Designing an antibody Fv against a MaoC family dehydratase

The starting design is an antibody Fv whose heavy and light chains sit on neighboring patches of a MaoC family dehydratase from Alphaproteobacteria.

Target: MPAVDRAYVGHRFRPVAAVVEPRRLHAFFKAIGETNPAVIDPDESGLVAIPPTYLFCLEMLDADNPFGFVEEIGIGIGDILHADQSFTYHRPVHVGDRLTFQARVSDIFDKKNGQLTFVIQHVAVTDQNGRLAAEIRRTFVIKQEAPLQ

Starting design: VH: QVQLLESGGKLVKPGGSLRLSCAASGFTFRDYMMIWIRQAPGKGLEWISYINRFPKRKIYADSLMGRFTISRDNAKNSLYLQMNSLRTEDTAVYYCARLVNEPGDDPSDKLYFDHWGQGTLVTVSS VL: DIVMTQSPLSLPVTPGEPASISCRSSQSLQDFDGINFLEWYLQKPGQSPQLLIYLASNRASGVPDRFSGSGSGTDFTLKISRVEAEDAGVYYCMQDYLLPDTFGGGTKVEIK

This is the structural model for those sequences.
């Protein structure tokens, strides 16, 4: 079975929405061992530092499988050698904000004579007013068992 | 050489239903994402819907409020739009178009709608 | 939704003279790689739209080099260096950065 089809470049995933809830955020800080009140409590405007990994957790709230989105484009979880994320922030996020995640496949390319396939996912994160708050670059490295023909 | 031909547009009463077709030729239809776009008389263009090649993923403009369904038959090189509960504001020329995703050194240079059909007119009136 | 605003709405042009059409978006169309998700289309009288420029500045195959696109972020421009009679029609910009994809209101170019 071909692991990845380059025709998926430009593929758009179903938008996902999640709310920045104070109880869930506080539980997340506890789980990662963060206890500093200056970090975990909102400031006077309701602004709180949202760790990058929490954005990913918010995105996955409706998912039965955290990697279900890669399976949508034909990638088996067992074929993933590496997964990486980087984040670009554009606007602050407040407790109570409703974030919408809009993902697309931005690129698919091969390395090492087709032995490795890189899949790049772009995720735009917008607030309740439709304003861009963050962007997530997600990279998957997929092992191919045989040359594509 | 690439050709897209819409058909099925006609006069329909409000509340009625209609199915549009788009016949594709001159390219490998099953390899492309497809879209529907409409243009009301004297108005600008409005995106309606996308469908991927498999065709598992379907995305709709919120303004349709669940009344339209996009589908495709890759064996027949055909794209469809099922329109239900039609309203007078649905009166428009409906176009199908394809999304380019041909391989190249920089795949991002190929994400655009390069070919449109001639359109089919849907009129919703009592 | 990203609002796309074109100006002018109507542009009468003498053949051989340059033309310039502006498109502004309500938020940036530029992604983290600097790619601007903005296309230009021309709809000639009685025809369906045809692609002129993709990703802000790249001419589509078969488009004459008198057409050029520029701009980034929220401000984009389509220029025609020397307008010809066959350039008459309505020009649309479109963003495909965020769903739903949205179009500008159009600029009607008329040959005087």
């Amino acid at each position: 079975m071909p692991a990845v089809d380059r025709a998926y470049v430009g593929h758009r995933f179903r938008p996902v929405a999640a709310v920045v809830e104070p109880r869930r955020l506080h539980a997340f800080f506890k789980a990662i061992g963060e206890t500093n009140p200056a970090v975990i409590d909102p400031d006077e405007s309701g602004l709180v530092a949202i760790p990058p990994t929490y954005l990913f957790c918010l995105e996955m709230l409706d998912a039965d499988n955290p990697f279900g989105f890669v399976e949508e484009i034909g990638i088996g979880i067992g074929d993933i050698l590496h997964a990486d994320q980087s984040f670009t922030y554009h606007r602050p996020v407040h407790v109570g904000d409703r974030l919408t995640f809009q993902a697309r496949v931005s690129d698919i390319f091969d390395k090492k004579n087709g032995q490795l396939t890189f899949v790049i996912q772009h995720v735009a994160v917008t607030d309740q007013n439709g304003r861009l708050a963050a962007e997530i670059r997600r990279t998957f490295v997929i092992k191919q068992e045989a040359p594509l023909q | 050489q690439v050709q897209l031909l819409e058909s099925g547009g006609k006069l329909v009463k409000p509340g009625g239903s209609l199915r549009l077709s788009c016949a594709a030729s001159g390219f490998t239809f099953r390899d492309y994402m497809m879209i529907w776009i409409r243009q009301a008389p004297g108005k600008g263009l409005e995106w309606i819907s996308y469908i991927n090649r498999f065709p598992k993923r379907k995305i709709y403009a919120d303004s349709l409020m669940g009344r339209f369904t996009i589908s495709r038959d890759n064996a027949k090189n055909s794209l469809y739009l099922q329109m239900n509960s039609l309203r007078t504001e649905d009166t428009a020329v409906y176009y199908c178009a394809r999304l380019v995703n041909e391989p190249g050194d920089d795949p991002s240079d190929k994400l655009y709608f390069d070919h449109w059909g001639q359109g089919t007119l849907v009129t919703v009136s009592s | 939704d990203i609002v796309m605003t074109q100006s002018p709405l109507s542009l009468p042009v003498t053949p051989g003279e340059p033309a310039s059409i502006s498109c502004r978006s309500s938020q940036s169309l530029q992604d983290f790689d600097g790619i601007n998700f903005l296309e230009w289309y021309l709809q000639k009288p009685g025809q369906s739209p045809q692609l002129l420029i993709y990703l802000a500045s790249n001419r589509a195959s078969g488009v004459p080099d008198r057409f050029s696109g520029s701009g980034s972020g929220t401000d984009f421009t389509l220029k025609i260096s020397r307008v010809e009679a066959e350039d008459a029609g309505v020009y649309y910009c479109m963003q495909d950065y965020l769903l739903p994809d949205t179009f500008g209101g159009g600029t009607k170019v008329e040959i005087k």

Every structure and every effect on binding described here comes from computed models of the complex, not from measurement. Numbering runs sequentially along each chain. Binder residues are labeled heavy or light, and unlabeled residues belong to the target.

The heavy chain mainly covers the target's N-terminal stretch from D5 to R14, a short helix and its flanking loops, and also reaches E72. The light chain lies across strands bearing R104, H122, E135 and R137. The chains meet at R12, which packs against heavy I59 and forms a salt bridge with light D101. This design is the first lead, and each variant is built on the current lead and compared with it.

1. As for heavy R53L, the binder is predicted to end up binding better. The arginine in CDR-H2 forms a salt bridge with D5, whereas leucine packs on A7 and Y8 in the short helix. Heavy Y50 and heavy N52 also gain contacts with R12. A nonpolar side chain seems to suit this helix face better than an exposed ion pair, which must compete with water. The variant becomes the current lead.

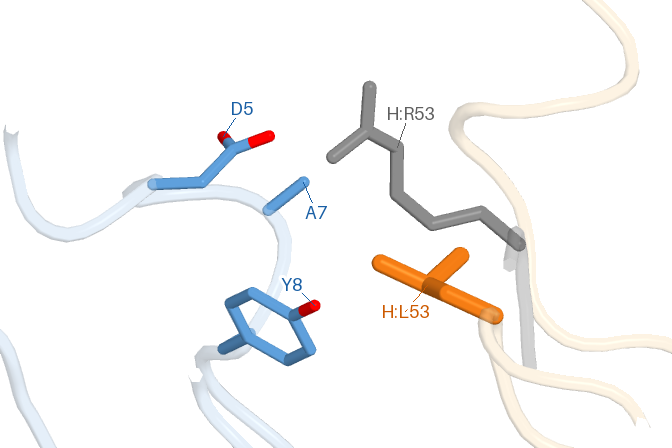
Heavy R53L beside target D5, A7 and Y8, with the old side chain gray, the new one orange and target residues blue. These views use one predicted model apiece and draw its polar contacts as dashes; some don't hold up in repeat predictions, and the text doesn't count them.

2. The light F32K variant shows far poorer predicted binding. The phenylalanine in CDR-L1 packs on H122, E135 and R137, and its backbone hydrogen-bonds to E135. With lysine, the complex cannot be placed reliably. A plausible reading is that this spot needs a nonpolar side chain and resists a positive charge near R137. The lead stays.

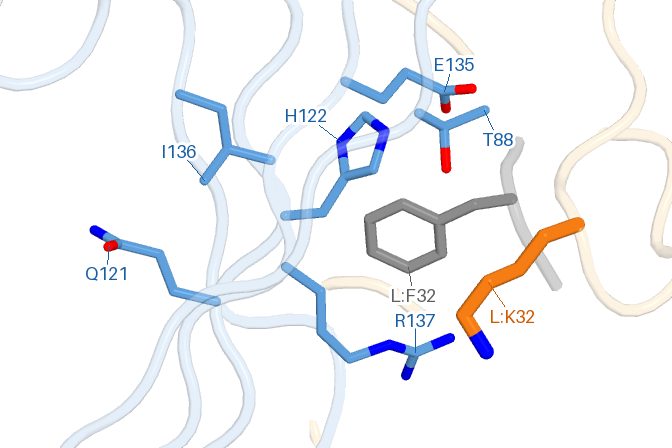
Light F32K laid onto the earlier design's pose, near target H122, E135 and R137.

3. The heavy L111V variant's modelled grip on the target is tighter than before. In the current lead, this CDR-H3 leucine touches only G10, while valine packs on both V9 and G10. The shorter, branched side chain probably fits more closely against the loop. The mutation joins heavy R53L in the lead.

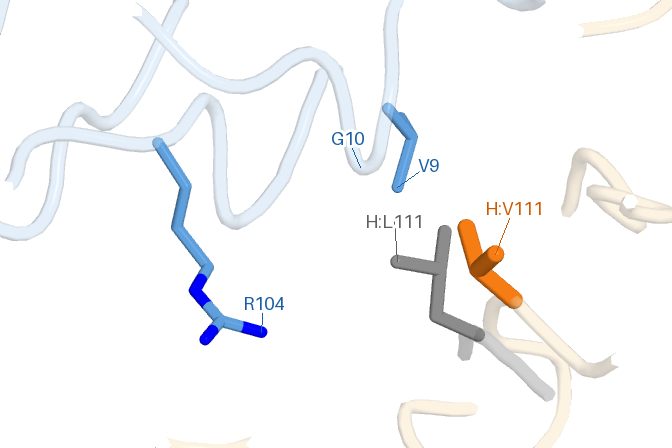
Heavy L111V with target V9, G10 and R104.

4. Introducing heavy N52R is expected to lower binding to the target. Asparagine hydrogen-bonds to H11 and packs against it. Arginine keeps the packing, loses that bond and extends to R14, bringing two positive charges together. Repulsion and added bulk are the likely costs, and a new salt bridge from heavy D62 to R14 does not appear to repay them. The mutation is dropped.

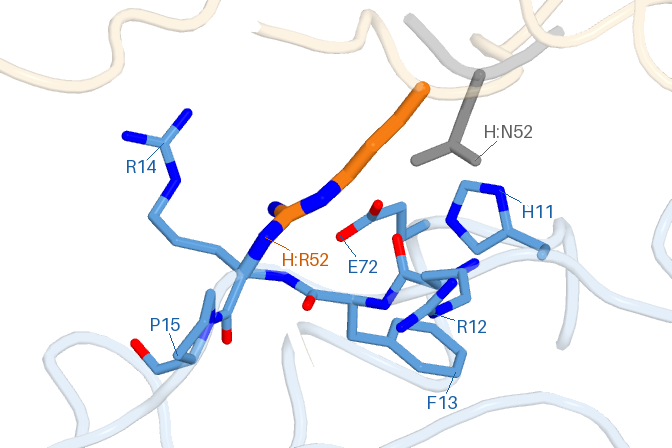
Heavy N52R among target H11, R12, R14 and E72.

5. With heavy K110N + light L98Q, the predicted hold on the target loosens sharply. In the lead, heavy K110 forms a salt bridge with D107 and a hydrogen bond to the S106 backbone, and light L98 packs on T126. The variant has no dependable placement. Losing the charge pair or making the leucine polar could each be responsible, and the two cannot be separated here. Neither is kept.

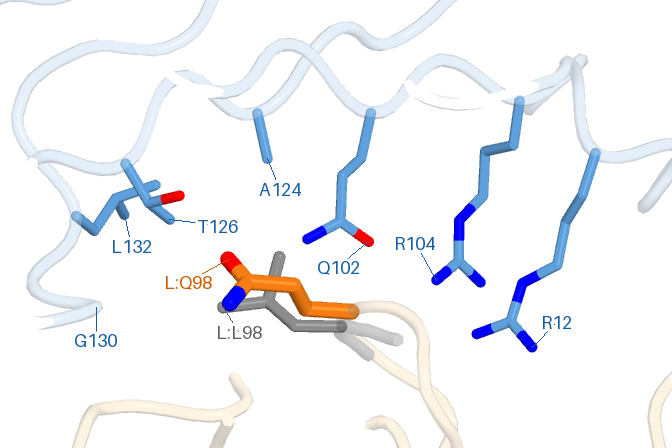
Light L98Q laid onto the earlier design's pose, near target A124, T126 and L132.

6. As for heavy R57Q + heavy D109S, the binder ends up binding better in the models. Neither old residue holds a persistent target contact in the current lead. Heavy Q57 hydrogen-bonds to E72 and the R14 backbone, while heavy S109 hydrogen-bonds to R6 and packs on V9. Heavy I59 also gains packing on R12 and R14. Neutral polar groups seem to suit these surfaces better than idle charges, though the credit cannot be divided. Both mutations enter the lead.

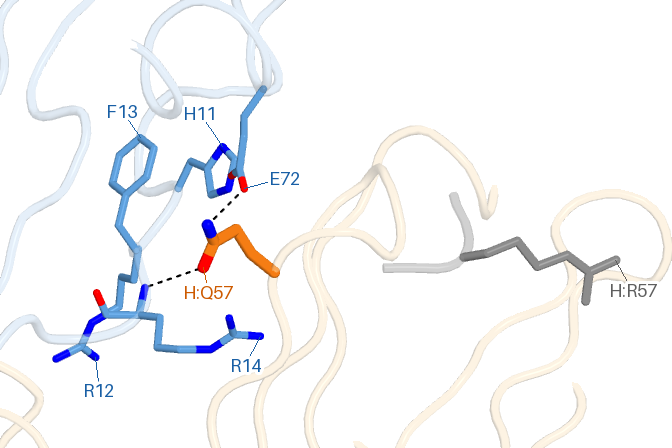
Heavy R57Q near target R14 and E72, with the old binder laid onto the new pose.

7. The heavy N101M + light Q27R variant shows much weaker computed binding. In the lead, heavy N101 hydrogen-bonds to the backbone of R6 and A7, and light Q27 to that of G130 and L132. No trustworthy arrangement emerges for the variant. Methionine cannot replace an amide's hydrogen bonds, and arginine is longer and charged, so either mutation may disrupt a backbone anchor. Both are discarded.

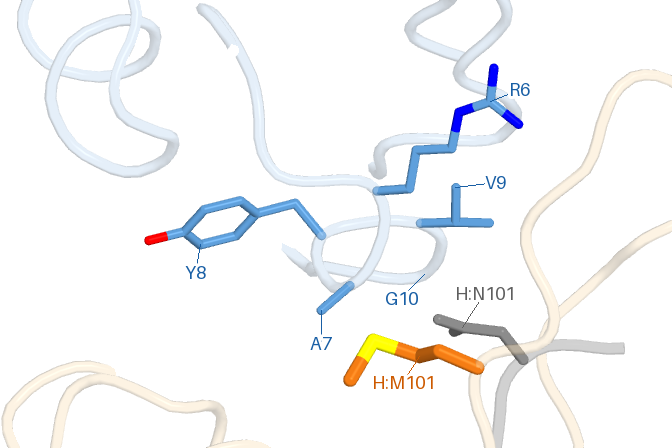
Heavy N101M with target residues R6 to G10.

8. The light Y97F variant's predicted grip is no tighter or looser than before. Removing the hydroxyl in CDR-L3 costs a hydrogen bond to E135, but the ring still packs on H122 and L132. This suggests that the ring matters more than the hydroxyl. With no gain, the lead keeps tyrosine.

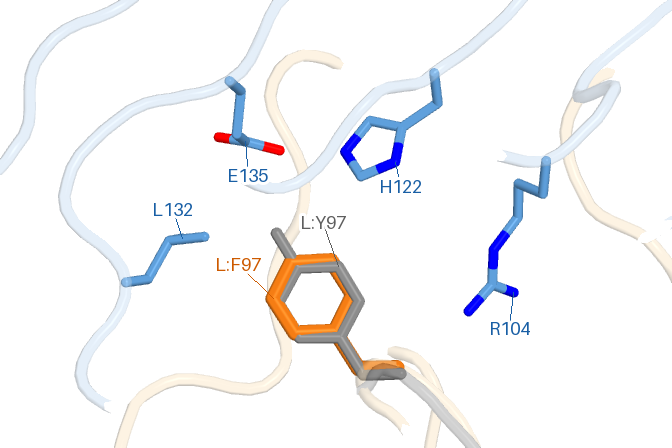
Light Y97F with target H122, L132 and E135.

9. Introducing heavy D31K + heavy N52S is predicted to leave binding intact. Heavy D31 lies near D5, a like charge, and lysine replaces that arrangement with a salt bridge and packing on A7. Serine, meanwhile, gives up the hydrogen bond to H11 and only grazes it. The effects could cancel, or both could be small. The lead is unchanged.

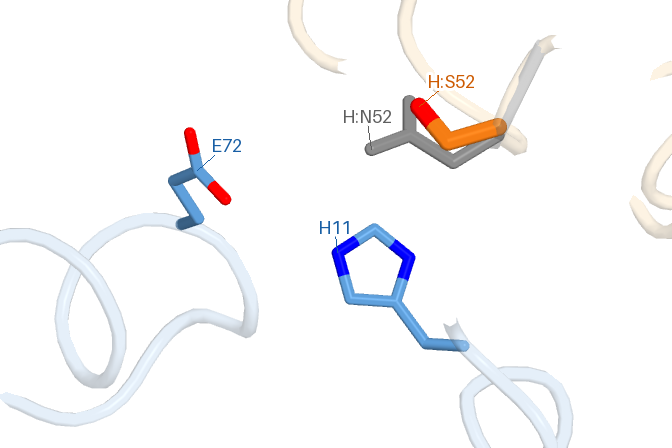
Heavy N52S near target H11 and E72.

10. With light F32I + light Y97H, the modelled hold on the target loosens. Isoleucine retains the phenylalanine's contacts with H122, E135 and R137. Histidine loses the tyrosine's packing on H122 and L132 and its bond to E135, and instead bonds to R104 through the backbone. Since variant 8 tolerates losing the E135 bond, lost ring packing is the likelier cause, although neither mutation is tested alone. The pair is set aside.

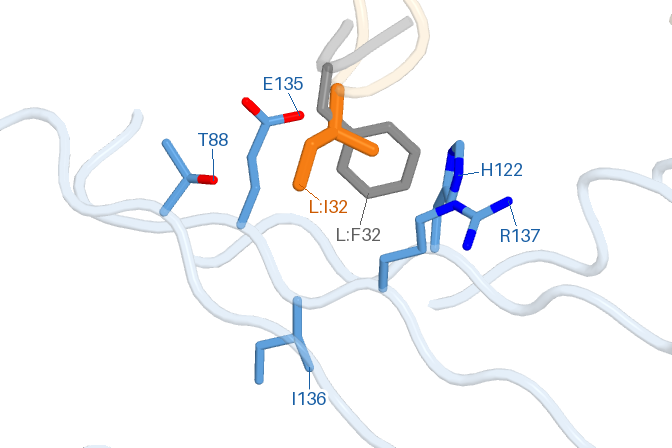
Light F32I against target H122, E135 and R137.

11. As for heavy D31K + light F32M, the binder is expected to bind about as well as before. Lysine again pairs with D5. Methionine keeps the phenylalanine's contacts and spreads onto S86, T88 and I136, while heavy N101 loses its bond to the R6 backbone. A second appearance of the D5 salt bridge without a gain suggests that it is worth little. The lead stays.

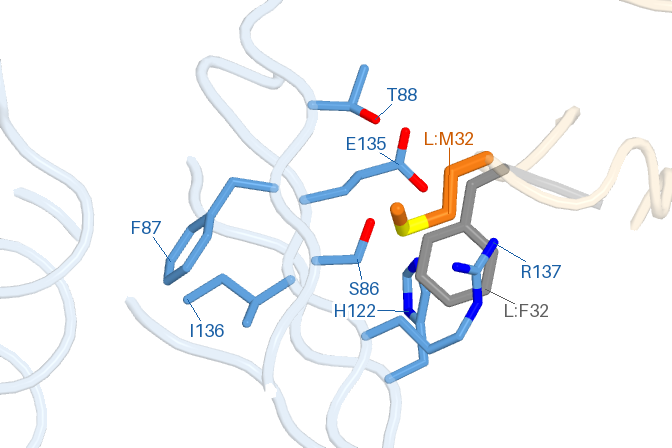
Light F32M with target S86, T88, H122, E135, I136 and R137.

12. The heavy N52S + light F32M variant shows essentially unchanged predicted binding. Serine again withdraws from H11, and methionine again covers a wider area of the strands. Heavy Q57 and heavy N101 each lose a bond to the target's backbone. The interface seems to absorb these shifts, and neither mutation is carried forward.

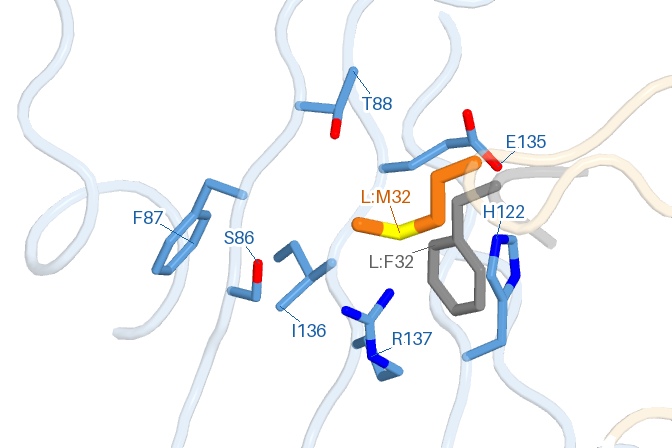
Light F32M beside target T88, H122, E135 and R137.

13. The heavy F54N variant's computed grip is about as tight as before. Phenylalanine packs on Y8, whereas asparagine only brushes Y8 and E72. The ring appears dispensable, perhaps because heavy L53 already covers Y8. The lead retains phenylalanine.

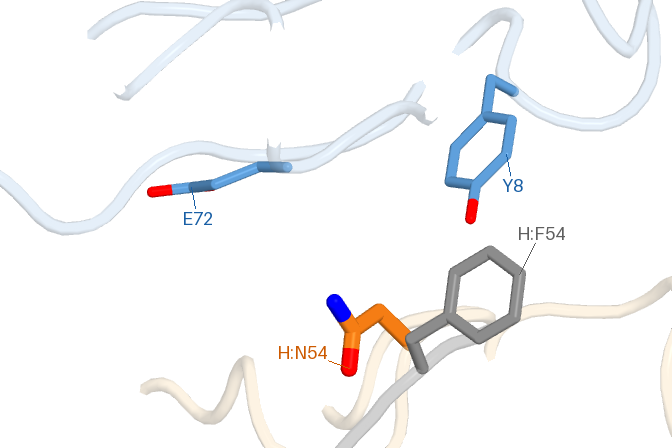
Heavy F54N near target Y8 and E72.

14. Introducing heavy M33E + heavy I59A is predicted to lower binding greatly. Glutamate keeps the methionine's packing on H11 and adds a hydrogen bond, but heavy N52 loses its own bond to H11. Alanine gives up all of the isoleucine's packing on R12, F13 and R14. Uncovering that loop is a plausible cause, as is the cost of partly burying a carboxylate. The lead takes neither mutation.

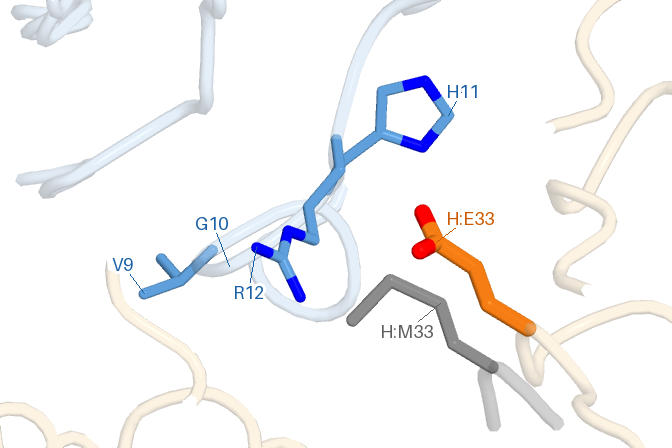
Heavy M33E with target V9, G10, H11 and R12.

15. With light F32M alone, the predicted hold is about the same. Methionine preserves the packing on H122, E135 and R137 and the backbone bond to E135, and adds T88 and I136. Read alongside variant 2, this suggests that the position needs nonpolar bulk but not necessarily a ring. The extra reach brings no clear benefit, so phenylalanine stays.

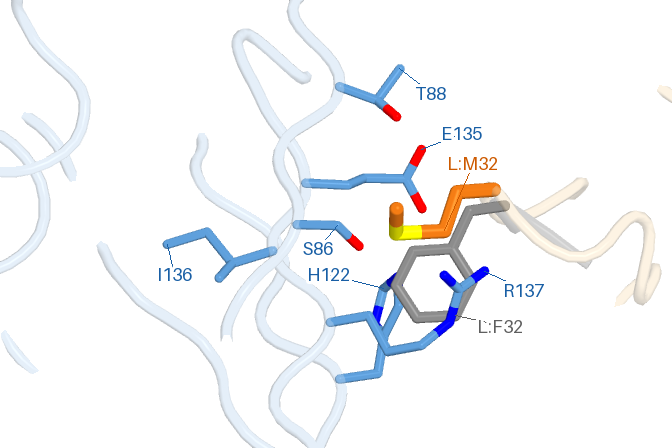
Light F32M among target T88, H122, E135, I136 and R137.

16. As for heavy P107G, the binder's expected binding ends up much as before. The proline makes only glancing contact with target D107, and glycine has no lasting contact. This part of CDR-H3 appears peripheral, and added flexibility has no evident cost. The lead is unchanged.

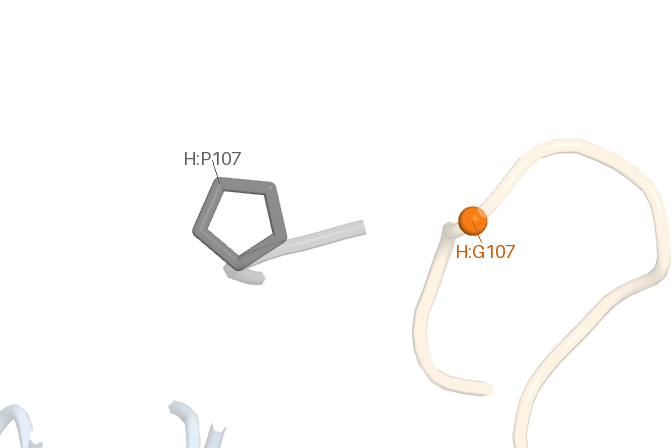
Heavy P107G with the old binder laid onto the new pose and no target residue close enough to draw.

17. The heavy N52S variant shows about the same modelled binding. Serine loses the hydrogen bond and most of the packing on H11, while heavy Y50 shifts its bond from the R12 side chain to the backbone. The H11 bond therefore seems optional, which points to charge or size as the problem in variant 4. Asparagine stays.

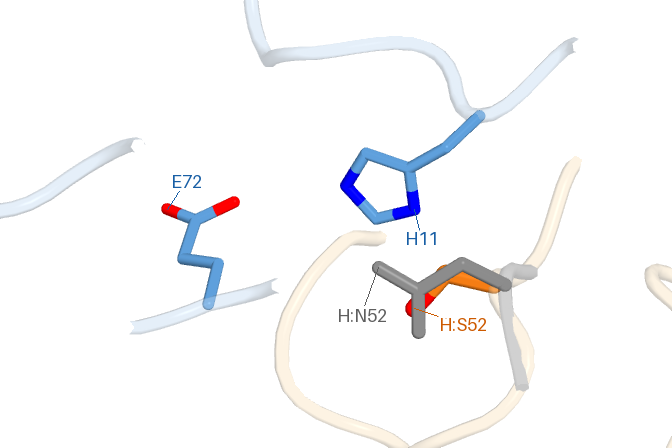
Heavy N52S alone, beside target H11 and E72.

The best design overall is variant 6, carrying heavy R53L + heavy L111V + heavy R57Q + heavy D109S. It is predicted to bind far better than the start, with moderate confidence in the modelled interface.

Final design: VH: QVQLLESGGKLVKPGGSLRLSCAASGFTFRDYMMIWIRQAPGKGLEWISYINLFPKQKIYADSLMGRFTISRDNAKNSLYLQMNSLRTEDTAVYYCARLVNEPGDDPSSKVYFDHWGQGTLVTVSS VL: DIVMTQSPLSLPVTPGEPASISCRSSQSLQDFDGINFLEWYLQKPGQSPQLLIYLASNRASGVPDRFSGSGSGTDFTLKISRVEAEDAGVYYCMQDYLLPDTFGGGTKVEIK

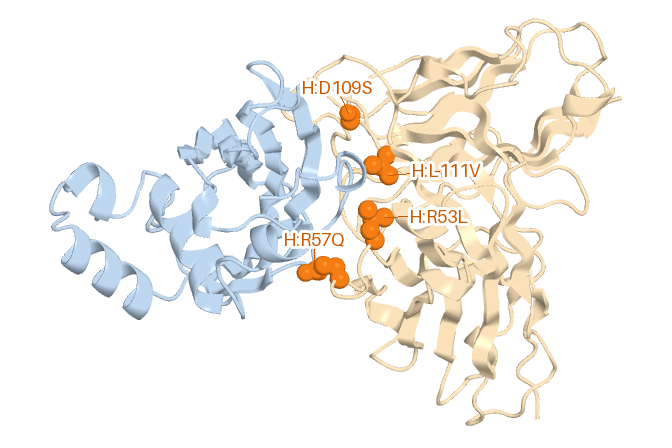
The final complex, with the target pale blue, the binder pale orange and side chains that differ from the start as orange spheres.

Along the target's N-terminal stretch, the predictions favor close-fitting nonpolar side chains: leucine at heavy 53 on A7 and Y8, and valine at heavy 111 on V9 and G10. They also favor, as a pair, neutral hydrogen bonders at heavy 57 and heavy 109, facing R14, E72 and R6. On the strands, they favor nonpolar bulk at light 32, either phenylalanine or methionine, and probably a tyrosine or phenylalanine ring at light 97 against H122 and L132.

Other positions look important but are changed only in pairs, so the cautious choice is to keep them. These are the backbone-binding amides heavy N101 and light Q27, the packing residues heavy M33, heavy I59 and light L98, and heavy K110 opposite D107. Heavy 31, heavy 54 and heavy 107 appear tolerant of the mutations tried, and heavy 52 accepts either asparagine or serine. The predictions argue against a long positive side chain at heavy 52 near R14 or at light 32 near R137, and they give no reason to pursue a salt bridge to D5.